Interviewer: The target is a bacterial heme-binding protein.

Target sequence: MPALKGVLMFETTSISLSEAIKARDAIVNAMTSADSPGALAITDSNGIEVLCMRQNGAPARMLGRARAKAYTAARLGIDTVVFRDDFVKASSRSLGDWGDPKLTTLQGGLVIKSKTNHVIGGIAMSGNSTMRDQALASIGLQALEV

Starting minibinder: MLILRIKIKIKNRGDVEVASEEIGEEVLDKVEDALKSQPDEKYKDYDVEVDPTYDEDKDDDGYYIVTLDVYLVPKER

The predicted pose of the binder on its target:
């Protein structure tokens, strides 16, 4: 029997700043002159920001949008499009039933998972089309060595 | 300052909150773009905010009504 008796504390795992920088750099390197200036948010496993960026000329609201999407992915452990489609649209329950007013159903928030499948953060871009923003965030994920 | 009110009819309960967010963000983007096109920079010191509200019950025609109120709010310094 695994012993839970006497557990005094436990550890959680989150993305490091150095890995967040790799994701940010990969996204920036993948952007072209066809992209609009955007904003990026990368959070730890609790949805707390590790790194954010607003490119010159990106409206301030784009950072807020990116933060909300990354937060939601990290807090729920699911991509925001999955939350939207499978949990909110598919049910008669309101967003309030999840107990967190900071959650969003906007597409583009992606979960960051370790090689051992632990949720270690969330990532999102905003500023371009929804599909492009999600594709850019995914490029950031692909650059990680976690 | 309220500058625009939009009413949207939604048939399914599960779509109400999702549509409120998606359309609200689209409206916000379009209104900001329209304001940036103003030649005299009259609105440069304002942010655009969209406030969605909706009734829990359907109207007489069987639809949920989402109301999007669009405001200009002075920027903080």
């Amino acid at each position: 029997m695994p012993a839970l008796k006497g557990v005094l504390m436990f550890e959680t795992t989150s993305i490091s700043l150095s890995e967040a920088i790799k994701a940010r750099d990969a996204i920036v390197n993948a952007m072209t002159s066809a992209d609009s200036p955007g904003a990026l948010a990368i959070t730890d496993s609790n949805g707390i920001e590790v790194l954010c960026m607003r490119q010159n000329g990106a409206p301030a609201r784009m950072l807020g949008r990116a933060r909300a999407k990354a937060y939601t992915a990290a807090r729920l452990g699911i991509d925001t499009v999955v939350f939207r489609d499978d949990f909110v649209k598919a049910s008669s329950r309101s967003l309030g039933d999840w107990g967190d007013p900071k959650l969003t159903t906007l597409q583009g928030g992606l979960v960051i998972k370790s090689k051992t499948n632990h949720v270690i953060g969330g990532i999102a871009m905003s500023g371009n089309s929804t599909m492009r923003d999600q594709a850019l965030a995914s490029i950031g994920l692909q650059a990680l060595e976690v | 300052m309220l500058i625009l009110r939009i009413k949207i009819k939604i048939k399914n309960r599960g779509d109400v909150e999702v549509a409120s967010e998606e359309i609200g963000e689209e409206v916000l983007d379009k209104v900001e773009d329209a304001l940036k096109s103003q030649p005299d920079e009259k609105y440069k010191d304002y942010d655009v905010e969209v406030d969605p509200t909706y009734d829990e019950d359907k109207d007489d025609d069987g639809y949920y009504i989402v109301t999007l109120d669009v405001y200009l709010v002075p920027k903080e310094r």

Designer: All structures and binding outcomes here are computed, not measured.

Interviewer: What does D15L+E17D+K36E in the binder do to the strength of the complex?

Designer: It weakens it greatly in the prediction. In the starting binder's first helix, E17 rests against target S94 and L95 and hydrogen-bonds to the L95 backbone, while D15 and K36 only graze the target. The variant has no reliable placement, so the cause is unclear.

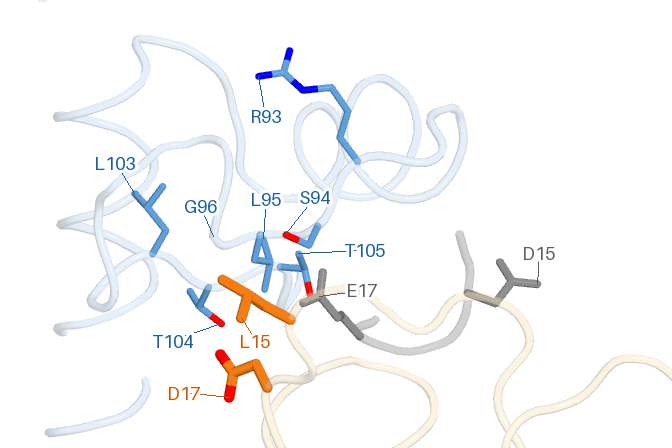
E17D and D15L overlaid on the earlier pose near target S94 and L95, with old side chains gray, new ones orange and target residues blue. The close-ups each come from a single predicted structure, whose polar contacts are dashed; some don't hold up in repeat predictions, and the text doesn't count them.

Interviewer: Is R13K+V16A+E25N tolerated without loss of affinity?

Designer: No, predicted affinity falls sharply, and no convincing complex emerges. Binder E25 forms a salt bridge with target R65, which neutral asparagine cannot do. That may contribute, but the mutations aren't separated.

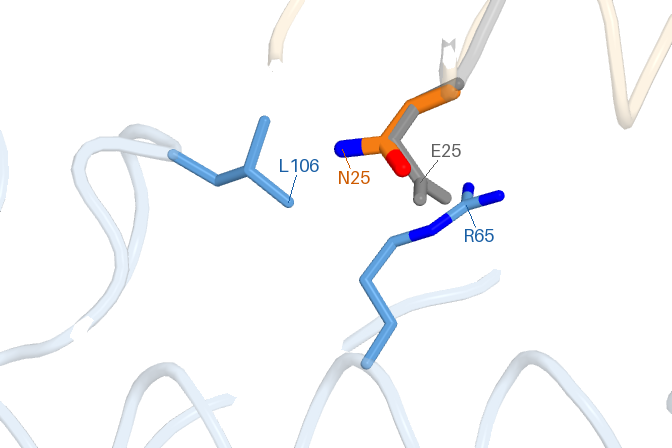
E25N overlaid on the earlier pose beside target R65 and L106.

Interviewer: Is binding preserved in R13K+E25N+E32D?

Designer: No, modelled binding is much reduced, again without a dependable pose. Besides repeating R13K and E25N, this shortens the acid paired with target R61. Binder R13 only brushes target S92, so its contacts explain little.

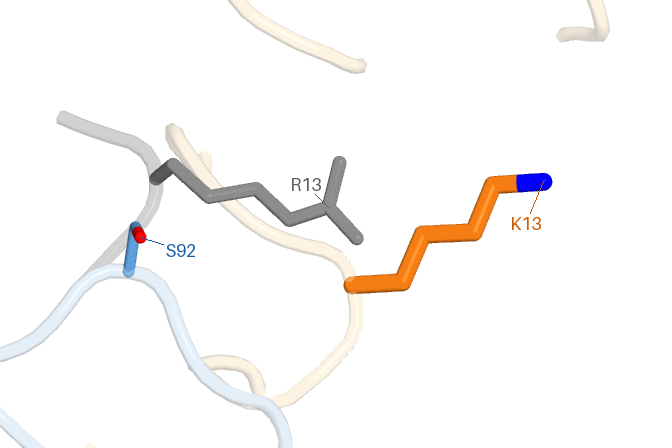
R13K overlaid on the earlier pose beside target S92.

Interviewer: Gain, loss or no change from G14A+V18L+E21D?

Designer: A large predicted loss, with uncertain placement. Binder V18 nestles among target R84, V88, K89 and T105, while E21 hydrogen-bonds to target T104 and T105. Added bulk at 14 and 18 might crowd the site, and aspartate might fall short of the threonines.

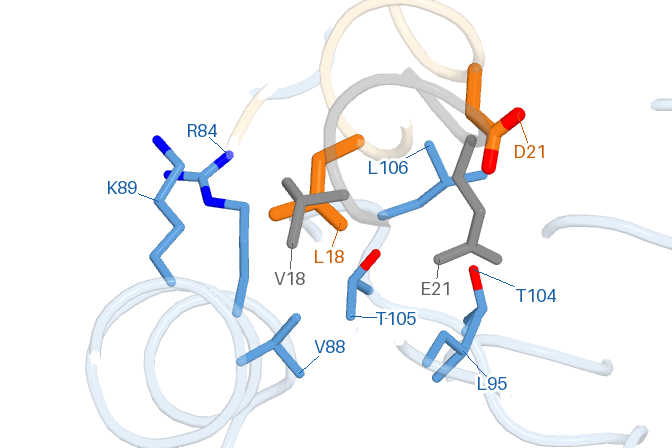
E21D and V18L with target R84, V88, K89, T104 and T105.

Interviewer: Would you keep E21Q+E25A or drop it?

Designer: Drop it; predicted binding suffers and the pose is unresolved. Alanine cannot pair with target R65, and glutamine may accept hydrogen bonds from the target threonines less well than glutamate.

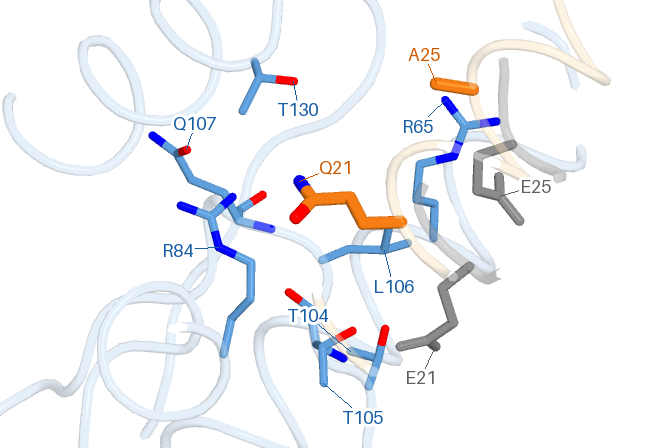
E21Q and E25A overlaid on the earlier pose near target R65, T104 and T105.

Interviewer: Relative to the running best, still the start, is D15E+S20K+E25N+E32D tighter or looser?

Designer: Tighter in the prediction, making it the running best. Binder N25 hydrogen-bonds to target R65 in place of the salt bridge, and D32 keeps the bridge to target R61. Binder E15 only skims the target, and K20 makes no lasting contact. The gain has no obvious source, but E25N and E32D, previously in losing variants, are acceptable in this combination.

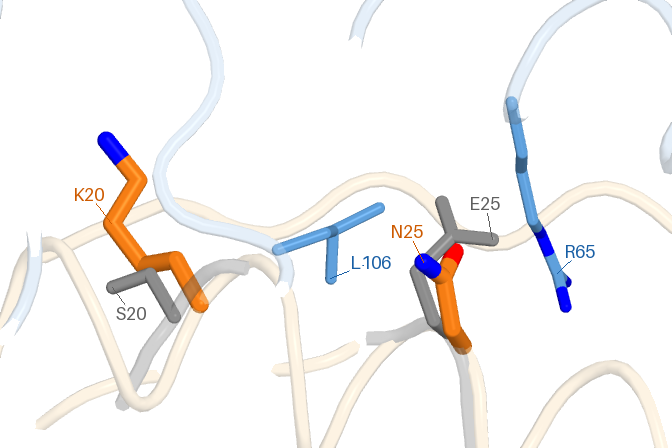
E25N and S20K with target R65 and L106.

Interviewer: What does N25H+D32L do to the complex?

Designer: It is predicted to weaken it. Histidine keeps the hydrogen bond to target R65 and also reaches L106. Leucine still lies against target R61 but forfeits the salt bridge, plausibly the costlier change.

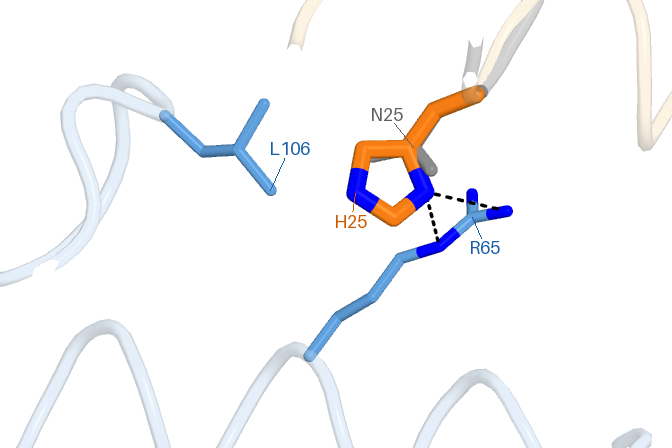
N25H beside target R65 and L106.

Interviewer: Is E17D+D47E tolerated?

Designer: Yes, and predicted affinity even improves, so both carry forward. The shorter D17 retains the contacts with target S94 and L95, binder E15 now settles against target K89, and E47, on the binder's second strand, has no steady target partner. The helix may seat better, though neither mutation is isolated.

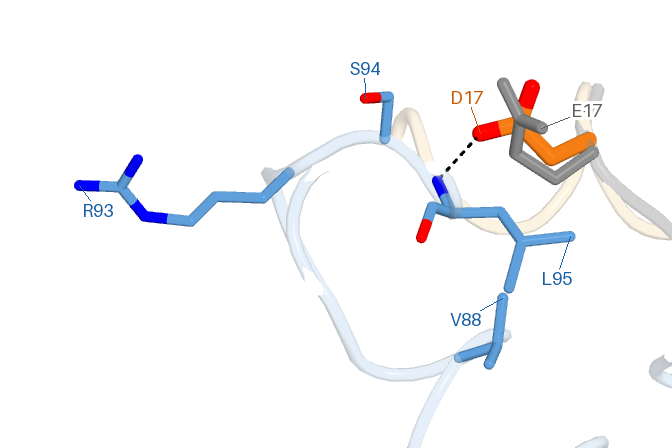
E17D with target V88, R93, S94 and L95.

Interviewer: Is binding preserved in D17Y+E21N+K36L?

Designer: No, computed binding drops steeply, leaving no trustworthy pose. Removing binder K36 should ease repulsion from target R61, but replacing two acids that hydrogen-bond to the target backbone probably outweighs that.

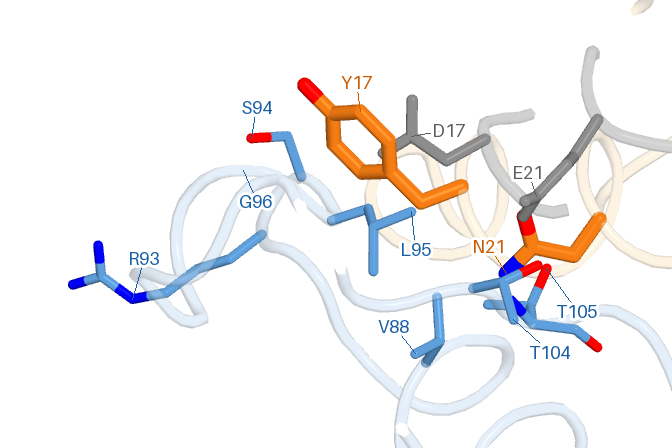
E21N and D17Y overlaid on the earlier pose near target L95, T104 and T105.

Interviewer: Gain, loss or no change from R13V+D17M+L28R+D32E?

Designer: A heavy predicted loss, with no settled placement. Binder R13 lies along target S92 and R93, which valine may not reach. Methionine cannot reproduce aspartate's hydrogen bond to target L95, and L28R puts a positive charge where leucine leans on target R61. Any of these could hurt.

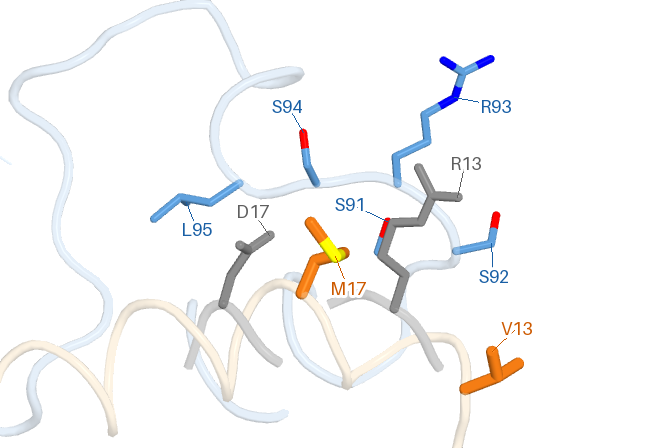
D17M and R13V overlaid on the earlier pose along target S91 to L95.

Interviewer: Would you keep K36N+E41P?

Designer: Either way; predicted binding hardly shifts, and the running best stays. K36N removes the positive charge near target R61, suggesting that repulsion costs little. Position 41, in the binder's second helix, has no stable target contact before or after.

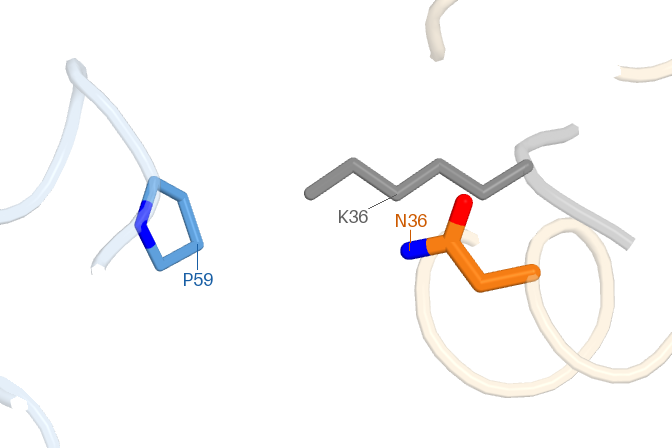
K36N near target P59.

Interviewer: Is I10A+E41P+D57E tighter or looser than the running best?

Designer: Tighter, as modelled, and all three carry forward. They sit in the binder's first strand, second helix and a loop. None engages the target steadily, so contacts don't explain the gain.

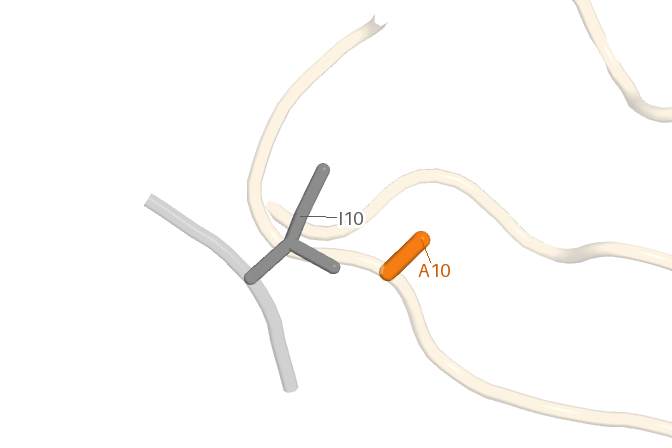
I10A, with no target residue close enough to draw.

Interviewer: What does A10V+R13K+D17E+N25E do to the complex?

Designer: It weakens it greatly in the prediction, despite restoring the salt bridge to target R65. Binder R13 runs along target S92 to S94, whereas lysine only grazes that loop, and E17 lacks the hydrogen bond to target L95. Binder N12 and E15 also lose their hold on target K89, and V18 on target T105, suggesting this end of the helix loosens.

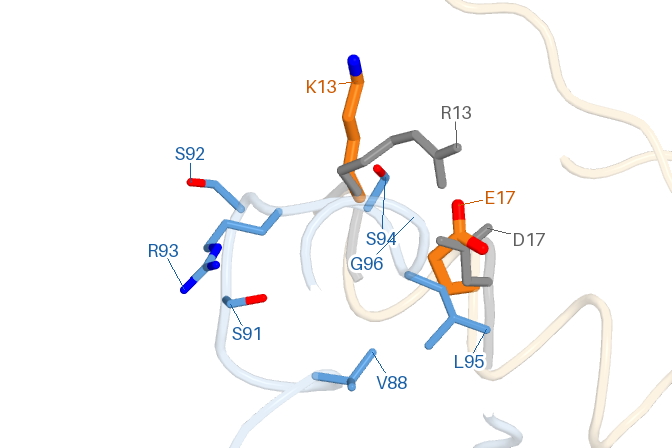
D17E and R13K along target S91 to G96.

Interviewer: Is R13H+E15D+N25Y tolerated?

Designer: No, predicted affinity is lost. Binder H13 and D15 scarcely reach the target loop, and N12 loses its hydrogen bond to the target K89 backbone. Tyrosine rests on target R65 and L106 without asparagine's hydrogen bond. The added packing apparently doesn't compensate.

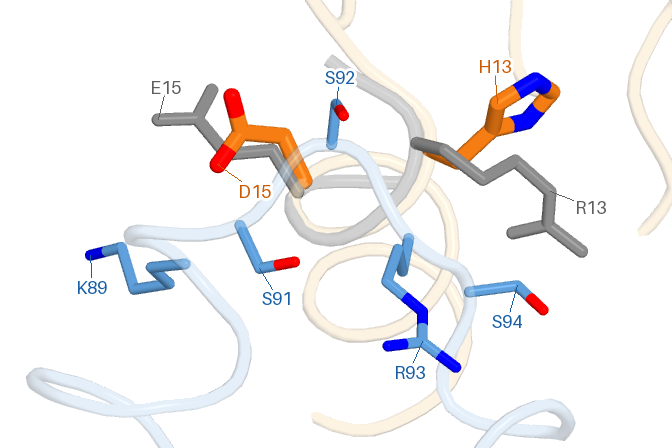
R13H and E15D with target K89 and S91 to S94.

Interviewer: Is binding preserved in R13W+E21Q+N25E+D29Q?

Designer: No, it is predicted to be far weaker, with no credible pose. Binder D29 bridges both R61 and R65 of the target, so neutralizing it may be costly, but the contacts from 13 and 21 are also at stake.

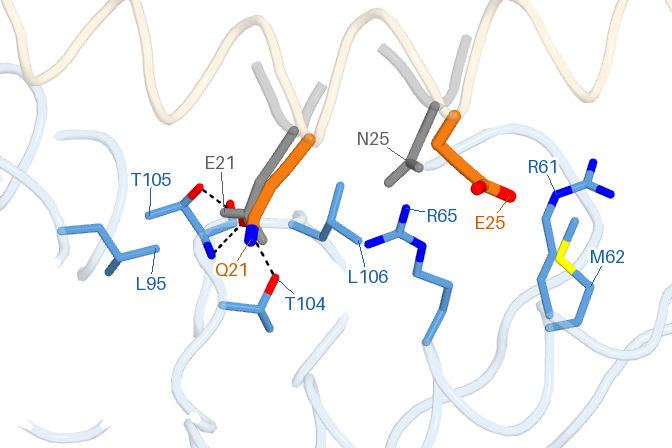
E21Q and N25E with target R61, R65, T104 and T105.

Interviewer: Gain, loss or no change from V18I+E21M+N25E?

Designer: A large computed loss. Isoleucine keeps valine's partners, and binder E25 pairs with target R65. Methionine touches target T104 and T105 without hydrogen-bonding, and binder E15 slips off target K89. The missing hydrogen bonds are a likely cause.

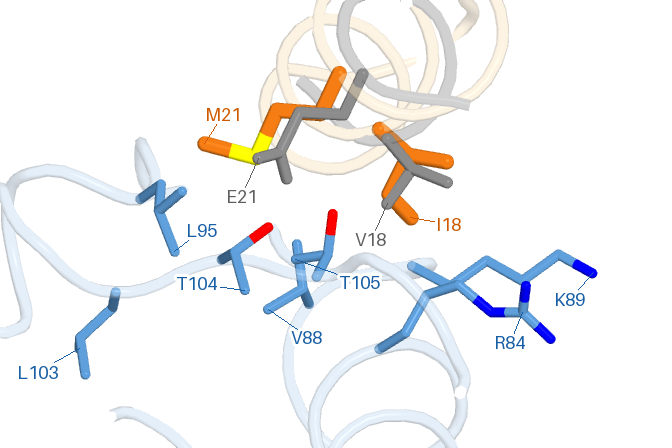
E21M and V18I with target R84, V88, K89, T104 and T105.

Interviewer: Which design is best overall?

Designer: The one carrying I10A+D15E+E17D+S20K+E25N+E32D+E41P+D47E+D57E. It is predicted to bind far better than the start, with a confidently modelled interface.

Final sequence: MLILRIKIKAKNRGEVDVAKEEIGNEVLDKVDDALKSQPDPKYKDYEVEVDPTYDEEKDDDGYYIVTLDVYLVPKER

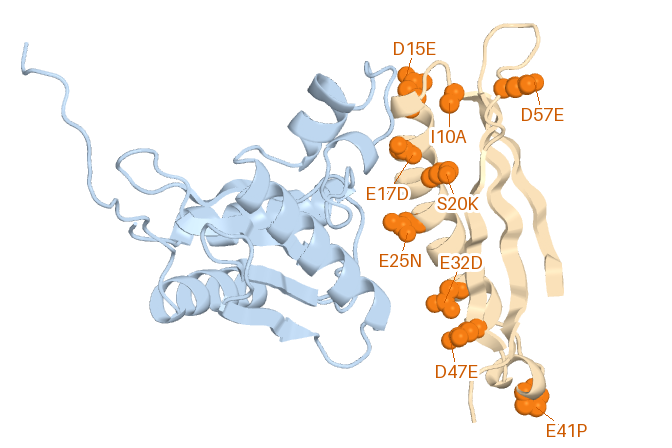
The final complex, target pale blue and binder pale orange, with side chains that differ from the start as orange spheres.

Interviewer: What does this target want from a binder?

Designer: The predictions favor a helix offering acids to the target's arginines: binder E22 to R84, D29 to R61 and R65, and D32 to R61. At binder position 25, asparagine's hydrogen bond suffices. Binder E21 hydrogen-bonds to target T104 and T105, and D17 to the target L95 backbone. Binder V18 and L28 supply nonpolar packing, while N12, R13, G14 and E15 hold the target loop from K89 to S94.

They argue against replacing binder R13 or E21, since every variant doing so fares worse, and more tentatively against removing the acids at 17, 29 or 32. Mutations always come in groups here, so each preference remains an inference.